Nanobody substitutions against retinoic acid receptor responder protein 2

The target is retinoic acid receptor responder protein 2 from Osteoglossiformes, possibly a single domain of it: MNQSLMVLVVIAAFLAPSEGQDAYDQLSNMEKKGVDLALENLNSHSSTQYHFRFFRSLKKFSTESGFGAWFIYHNFYAKATTCTKGTEEPNAKWCTFRNDKPLIECAVCYKIHSDNILSEPKPYISCVRKPSLTEDVQKKREEHCNKMQYSVGTISLLGSTGRE

The starting nanobody, numbered sequentially like the target, is: QVQLQESGGGLVQAGGSLRLSCAAAGRTSSIELMGWFRQAPGKEREFVGTMELPVGITYYADSVKGRFIISRDNAKNTVYLQMNSLKPEDTAVYYCAADRANVAGFDDPDYWGQGTQVTVSS

Co-folded model of the target and the binder:
Amino acid sequence: MNQSLMVLVVIAAFLAPSEGQDAYDQLSNMEKKGVDLALENLNSHSSTQYHFRFFRSLKKFSTESGFGAWFIYHNFYAKATTCTKGTEEPNAKWCTFRNDKPLIECAVCYKIHSDNILSEPKPYISCVRKPSLTEDVQKKREEHCNKMQYSVGTISLLGSTGRE
Amino acid sequence: QVQLQESGGGLVQAGGSLRLSCAAAGRTSSIELMGWFRQAPGKEREFVGTMELPVGITYYADSVKGRFIISRDNAKNTVYLQMNSLKPEDTAVYYCAADRANVAGFDDPDYWGQGTQVTVSS
């Protein structure tokens, strides 16, 4: 009797969205590499004085492309923290998220083997401040990502007829 | 290493339309974004809109969304800003800007044009 009630409570708590460091820690190593690449690009380029960290996934998918390689798409939010750029250990707990700055919406698309992102095809990296994300933008990004999968001798999505 | 040249500015009545052009020259293969900023007298330069060149996705400031349209002509290495339903508040010097990274909506592009004046009379 009490076990059924406890199960419902646990299931509901387990379905709560994960954010911040906890959500990052749940990513696979291959997914972390893509997030780290996008955030390095964002944090090194932006004129802002504050550091951005991974906040939450929006959408992701992966396709095995053979020989231990994977093709990964990951759309996620990054969020500004209380720490400045160049801070030691910028992902530490004391670099807490701030709520007074707009979210950054990032998308990455890349091929990865043995936790190393490959340079061919060239990774797609996009980060946008104050996102006005639409279904059309999502579709265009995913279509571009899907074309990248076919640019270098892939068999995984084309079936038995061979190469493009 | 990239040179940007704007054209198409001028005087237009409120409710009218104007198209700006930005031609890029030099090492254009390194450019990931091309877009537009503007600066009204006595105000800070503000983001208007940008296009990411690999895919053609456009991003706009809320103040111009639905009225301004960015397009391109790859054969001419040119990006356009079509400005419709112009308001006196759109009066500014408009700058073309280009960036080597696909990080949109920040005020620090790598390259700037000289600017072109747009004046919207009431």

Every structure and binding outcome here comes from prediction, and nothing is measured.

The first variant changes Val55 to Ala, Asn102 to Gly and Gly105 to Leu in the starting nanobody, the initial template. Val55, in CDR2, rests against target Tyr124, Lys140 and His144. In CDR3, Asn102 hydrogen-bonds to the backbone of target Ile125 and Cys127, and Gly105 grazes target Arg129. The variant is a poorer predicted binder. Leu105 reaches target Leu42, His45 and Arg129, but Ala55 loses Lys140 and Gly102 keeps only the Cys127 bond. The losses may outweigh the gain.

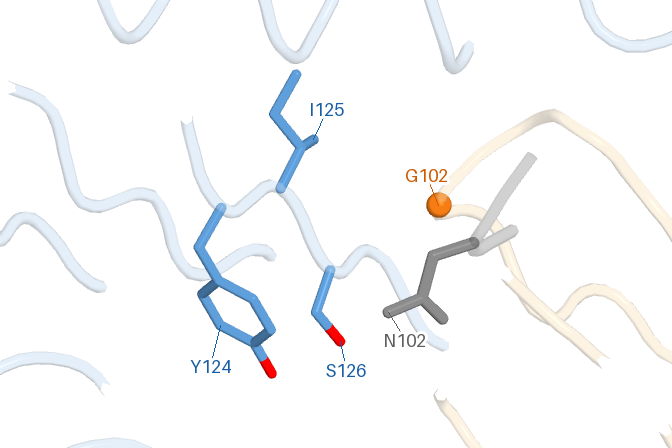
Asn102 to Gly beside target Tyr124, Ile125 and Ser126, with the old side chain gray, the new one orange and the target blue. Throughout, dashed lines are the polar contacts of just the one model drawn; only those that persist from model to model count as bonds in the text.

Next come Tyr59 to Gly, Asp107 to Glu and Asp108 to Tyr. Tyr59, in CDR2, contacts target Val128 and hydrogen-bonds to Arg141, while both CDR3 aspartates lie by target Ser47. Together the substitutions are predicted to impair binding severely. The pose shifts, and although Glu107 forms a salt bridge with target Arg129, binder Gly59, Ile57 and Ala104 all lose packing. Removing the tyrosine ring plausibly hollows out this patch.

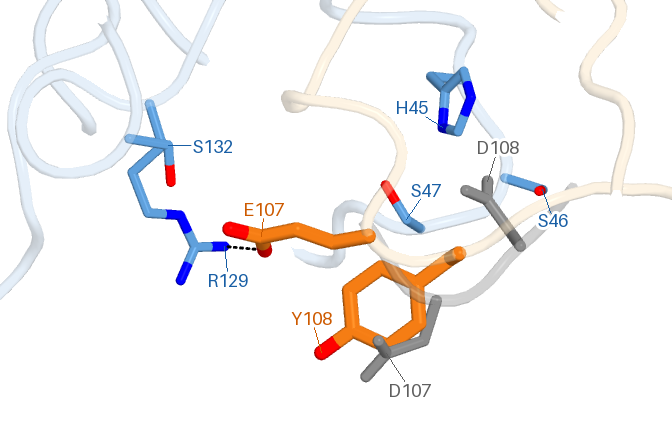
Asp108 to Tyr and Asp107 to Glu, with target His45, Ser47 and Arg129.

Val55 to Ala and Gly105 to Leu are then tried with Asn102 intact, again changing the contacts at target Lys140 and Arg129. The pair is expected to hurt. Leu105 rests on Arg129, but, as in the first variant, binder Ala104 loses its backbone bond to Arg129 and binder Phe106 leaves target Leu42. In this template, leucine may disturb its CDR3 neighbors.

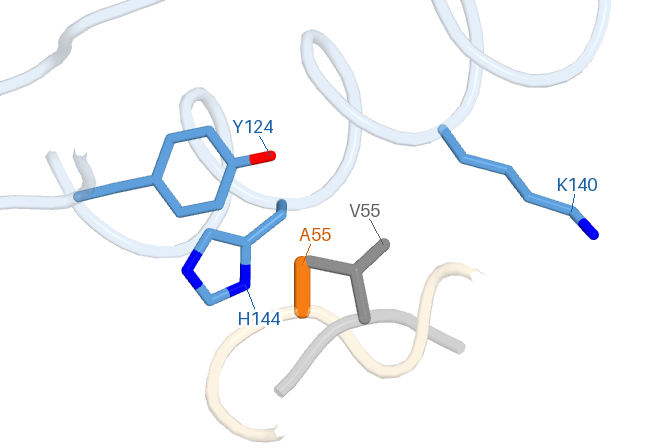
Val55 to Ala, with target Tyr124, Lys140 and His144.

Another variant combines Val55 to Tyr, Asn102 to Gly and Phe106 to Leu. The first two residues flank the target strand running from Tyr124, and Phe106 nestles among target Leu42, Ser46, Thr48, Phe52, Ile104 and Arg129. It is far inferior by the score, with no reliable pose. Leucine may underfill the phenylalanine's site, or tyrosine may crowd position 55.

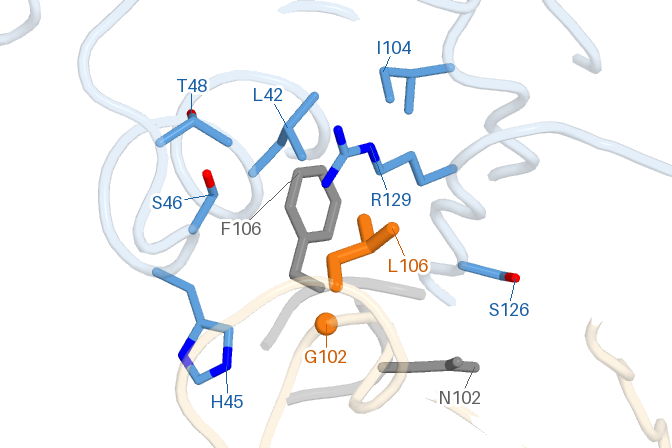
Phe106 to Leu and Asn102 to Gly, overlaid on the template's pose near target Leu42, Ile104 and Ser126.

Phe106 to Trp alters the same site, alongside Asp107 to Glu at the fringe of target Ser47. This is a much poorer predicted binder. Trp106 keeps target Leu42 and Ile104 but loses Ser46 and Phe52, Glu107 gains nothing, and binder Ala104 again loses its bond to Arg129. The larger ring may fit the site badly.

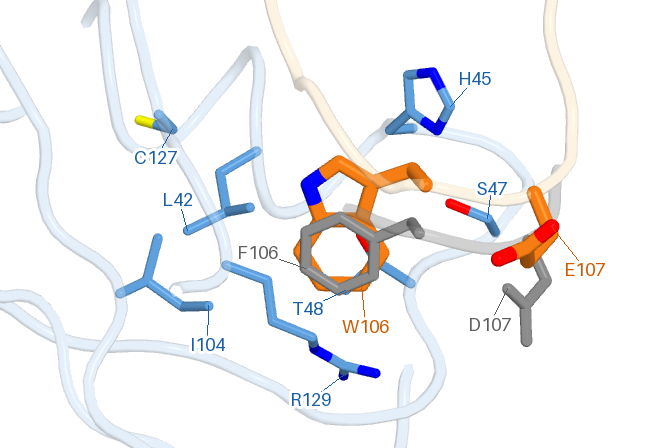
Phe106 to Trp and Asp107 to Glu, with target Leu42, Ser47, Thr48, Ile104 and Arg129.

Glu32 to Tyr replaces a CDR1 salt bridge to target Lys122, and Val55 to Ala shortens the side chain by target Lys140. The combination is predicted to diminish binding sharply, and no dependable complex emerges. Both remove a contact, but without a pose the cause stays unclear.

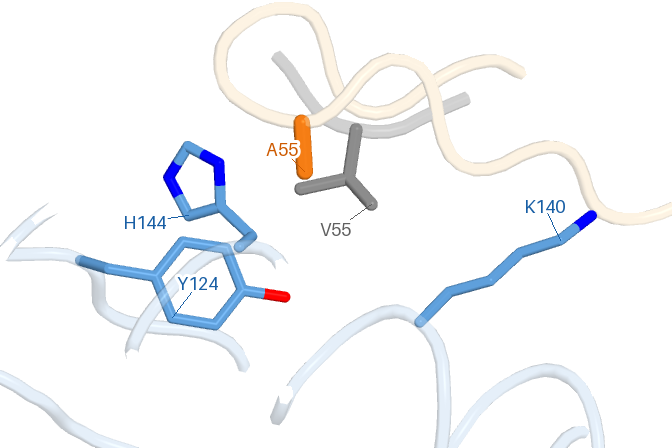
Val55 to Ala near target Tyr124, Lys140 and His144.

Glu52 to Ile, Asn102 to Asp and Val103 to Thr follow. Glu52, in CDR2, hydrogen-bonds to target Tyr124, Asn102 lies along target Ile125 and Ser126, and Val103 touches target Leu42 and His45. The set is expected to hurt badly, and its placement is uncertain. Isoleucine cannot make the Tyr124 hydrogen bond, and the other changes bring charge or polarity into close-fitting positions.

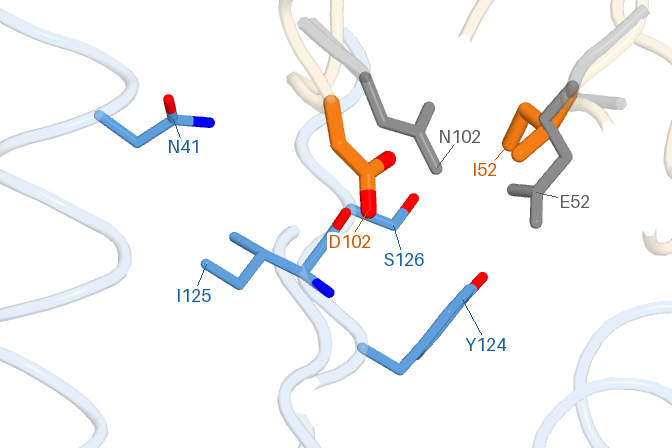
Asn102 to Asp and Glu52 to Ile, overlaid on the template's pose near target Asn41, Tyr124, Ile125 and Ser126.

The next variant carries Val55 to Asn, Ile57 to Glu, Asp99 to Asn and Ala104 to Ile. Val55 and Ile57 cover the target helix spanning Val137 to His144, Asp99 hydrogen-bonds to target His45, and Ala104 pairs backbones with target Cys127 and Arg129. By the score it is greatly inferior, and it finds no convincing pose. Polar groups probably suit the helix patch poorly, and a branched residue at 104 may obstruct the pairing.

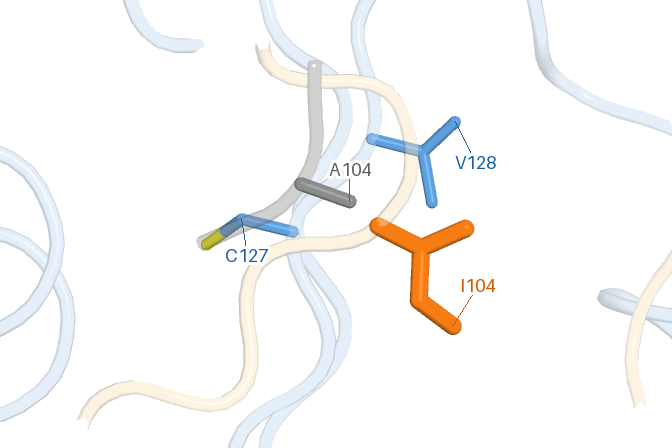
Ala104 to Ile beside target Cys127 and Val128.

Ser29 to Arg, Glu52 to Asp, Ala101 to Arg and Asn102 to Gly are made together. Ser29, in CDR1, has no steady partner, Glu52 bonds to target Tyr124, Ala101 touches target His45, and Asn102 bonds to the target strand. The result is a better predicted binder and becomes the template. Arg101 lies along target Asn41 and His45 and hydrogen-bonds to both and to Ser44. The Arg29 backbone bonds to target Lys122, while Asp52 and Gly102 preserve the bonds to Tyr124 and Cys127. The long reach of Arg101 is a likely contributor, though no variant isolates it.

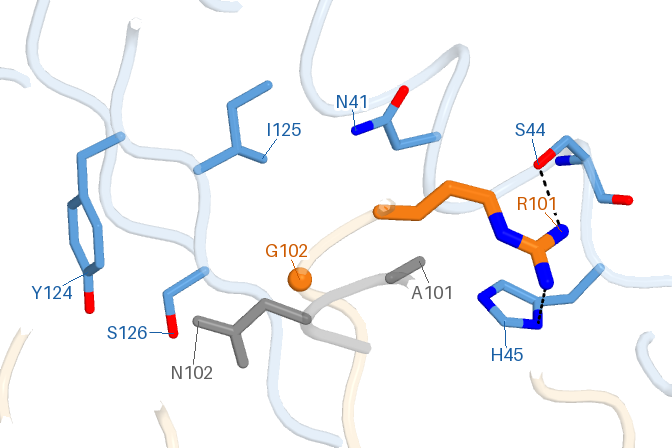
Ala101 to Arg and Asn102 to Gly, with target Asn41, Ser44, His45 and Tyr124 to Ser126.

The new template receives Arg29 to Phe, Glu32 to Asn, Leu53 to Trp and Arg101 to Gly. Arg29 and Glu32 engage target Lys122, Leu53 has no regular contact, and Arg101 holds target Asn41, Ser44 and His45. These changes are predicted to impair binding greatly, leaving no trustworthy pose. Stripping polar side-chain contacts from CDR1 and CDR3 at once may be responsible.

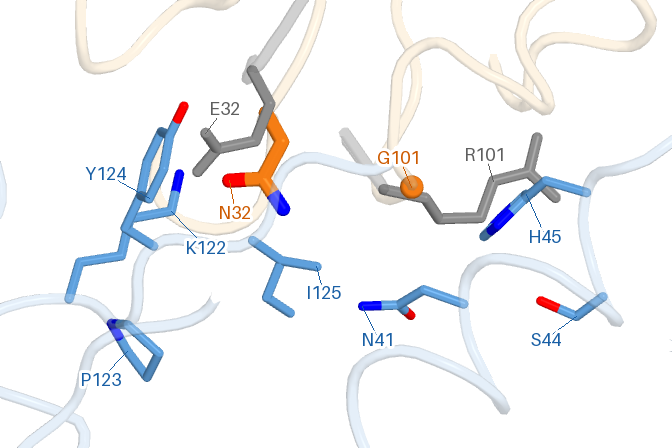
Arg101 to Gly and Glu32 to Asn, with target Asn41, Ser44, His45 and Lys122 to Ile125.

Asp52 to Glu, Ile57 to Thr, Phe106 to Asp and Asp107 to Ala come next. Asp52 bonds to target Tyr124, Ile57 meets target Val137 and Lys140, Phe106 meets target Leu42, His45 and Arg129, and Asp107 skims target Ser47. A far poorer predicted binder results, with no settled pose. Glutamate at 52 made the Tyr124 bond in the starting design, so suspicion falls more on the lost hydrophobic surface at 57 and 106.

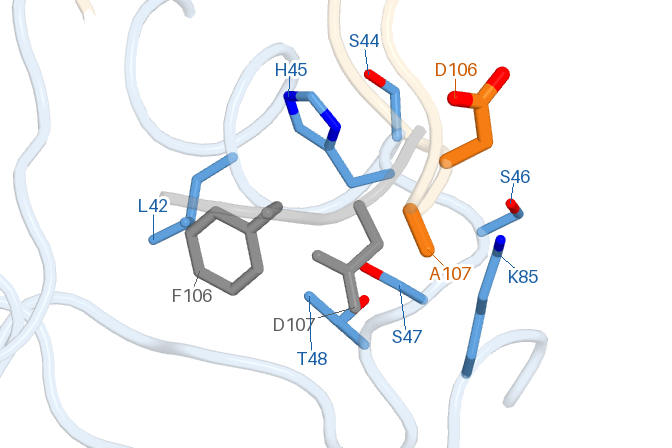
Phe106 to Asp and Asp107 to Ala, overlaid on the template's pose near target Leu42, His45 and Ser47.

Another set is Pro54 to Met, Tyr59 to Arg, Arg101 to Gln and Phe106 to Arg. Pro54, in CDR2, touches target Tyr124 and bonds through its backbone to His144. Tyr59 covers target Val128, and both CDR3 residues touch target His45. The set is expected to hurt considerably, and the complex is not reliably placed. The new arginines could be repelled by target Arg129 and Arg141.

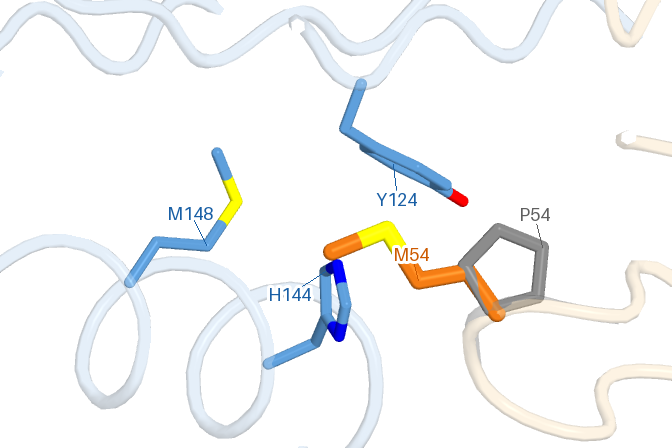
Pro54 to Met, overlaid on the template's pose near target Tyr124, His144 and Met148.

Pro54 to Ala, Ile57 to Thr and Gly105 to Leu alter residues lying by target Tyr124 and His144, Val137 and Lys140, and Arg129, respectively. The variant is predicted to diminish binding steeply and lacks a credible pose. Losing proline's rigidity and isoleucine's bulk may loosen CDR2.

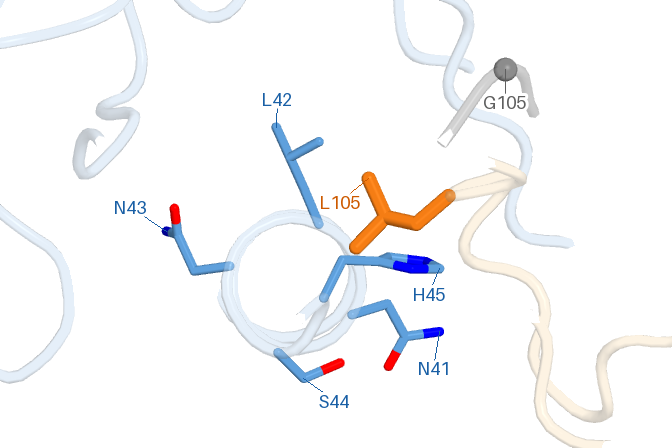
Gly105 to Leu, overlaid on the template's pose near target Asn41 to His45.

Val55 to Ala is now paired with Gly56 to Asp. In this template Val55 touches target Tyr124, Lys140, Arg141 and His144, and Gly56 has no stable contact. The pair is superior by the score and is carried forward. Ala55 keeps Tyr124 and His144, the Asp56 backbone hydrogen-bonds to Lys140, and binder Asp107 gains a bond to target Ser47. Aspartate may offset the smaller side chain at 55, and its charge should suit this basic helix, although no salt bridge appears.

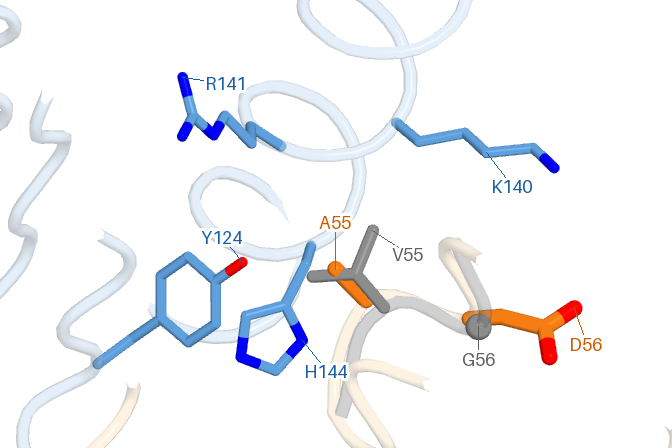
Val55 to Ala and Gly56 to Asp, with target Tyr124, Lys140, Arg141 and His144.

On that template come Ser30 to Tyr, Tyr59 to Arg, Gly102 to Pro and Ala104 to Gly. Ser30 brushes target Lys122, Tyr59 lies on target Val128, and Gly102 and Ala104 pair backbones with target Cys127. The variant is a much poorer predicted binder with no clear pose. Proline lacks an amide hydrogen and restricts the backbone, so it could well break the pairing.

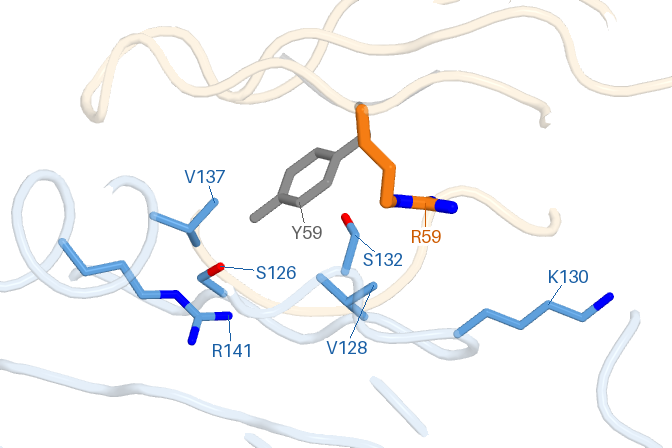
Tyr59 to Arg, overlaid on the template's pose near target Val128, Lys130, Val137 and Arg141.

Arg29 to Glu and Gly102 to Ile change residues whose backbones bond to target Lys122 and Cys127, respectively. They are predicted to impair binding heavily, and the pose becomes uncertain. Branched isoleucine may not fit where glycine and asparagine do, though the charge reversal at 29 could also matter.

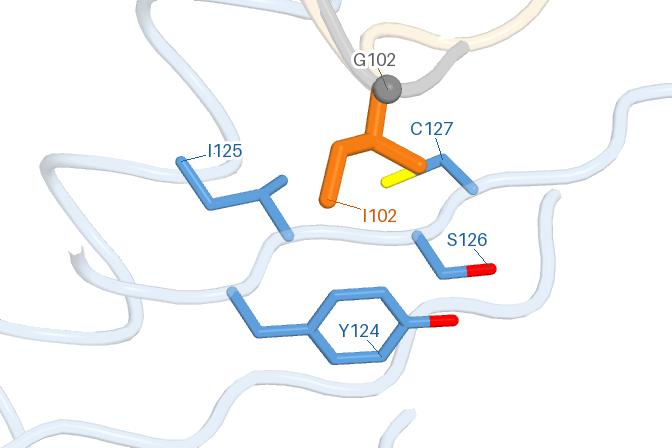
Gly102 to Ile, overlaid on the template's pose near target Tyr124 to Cys127.

Glu32 to Tyr, Arg100 to Leu and Gly105 to Leu are tested next. Glu32 forms the salt bridge to target Lys122, and neither CDR3 residue has a lasting contact. The combination is predicted to boost binding and becomes the template. In a shifted pose, Tyr32 stretches along target Lys122 to Ile125 and hydrogen-bonds to the Pro123 backbone. Leu105 lies against target His45 and Arg129 and bonds to the latter through its backbone. Leu100 makes no steady contact, and binder Phe106 leaves target Leu42 and His45. The added packing probably outweighs the losses. Tyr32 and Leu105 both appeared in inferior variants earlier, so their value seems to depend on the surrounding sequence.

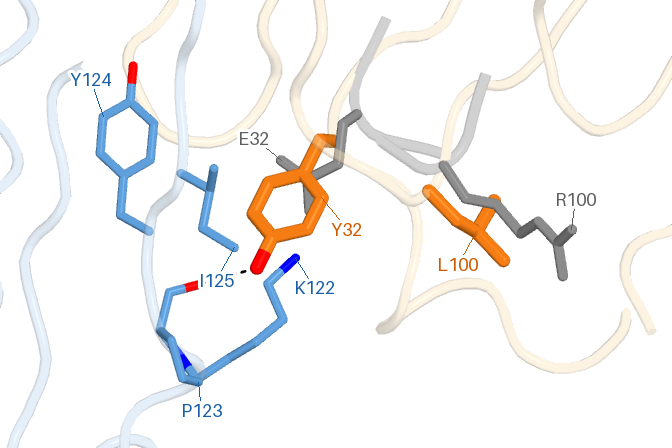
Glu32 to Tyr and Arg100 to Leu, with target Lys122, Pro123, Tyr124 and Ile125.

A further variant makes Tyr32 to Asn, Pro54 to Val, Ala55 to Val and Arg101 to Gly. Tyr32 covers target Lys122 to Ile125, Pro54 and Ala55 meet target Tyr124 and His144, and Arg101 holds target Asn41, Ser44 and His45. It is markedly inferior by the score. The pose moves, Asn32 has no steady partner, Val54 lacks the His144 hydrogen bond, and Gly101 retains only a backbone bond to Asn41. The large side chains at 32 and 101 likely supplied much of what is lost.

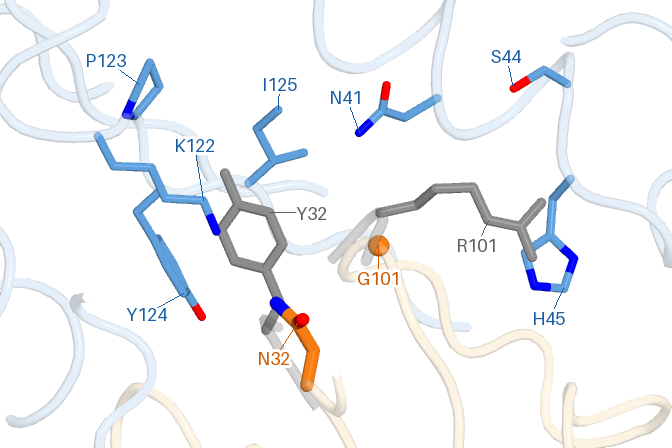
Arg101 to Gly and Tyr32 to Asn, with target Asn41, Ser44, His45 and Lys122 to Ile125.

The best design is therefore the last template, a far better predicted binder than the start, with a confidently modelled interface. It carries Arg29, Tyr32, Asp52, Ala55, Asp56, Leu100, Arg101, Gly102 and Leu105.

Its sequence is: QVQLQESGGGLVQAGGSLRLSCAAAGRTRSIYLMGWFRQAPGKEREFVGTMDLPADITYYADSVKGRFIISRDNAKNTVYLQMNSLKPEDTAVYYCAADLRGVALFDDPDYWGQGTQVTVSS

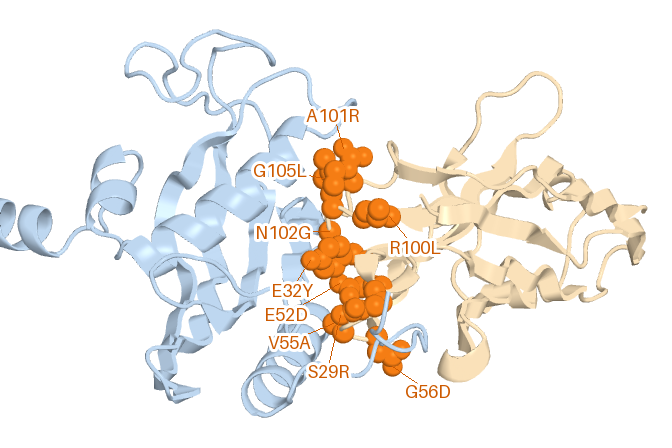
The whole final complex, with the target pale blue, the binder pale orange and side chains that differ from the start as orange spheres.

The predictions favor a binder that pairs its CDR3 backbone with target Cys127, using glycine or asparagine at 102 and alanine at 104. Around target Asn41 to His45, they favor a long hydrogen-bond donor, Arg101, next to hydrophobic Val103 and Leu105. Aspartates at 107 and 108 serve target Ser46, Ser47 and Arg129. Target Tyr124 is best surrounded by aromatic Tyr32, an acid at 52, and compact Pro54 and Ala55, while Ile57 and Tyr59 provide hydrophobic cover for target Val128, Val137 and Lys140.

The predictions disfavor variants with polar residues at 57, glycine or arginine at 59, glycine at 101, or proline, isoleucine or aspartate at 102. Every variant replacing Phe106 also fares much worse, although that residue has no steady contact in the final model. All substitutions were made in groups, so these preferences are inferences, and one that appears in a poorer predicted binder can still belong in a better one.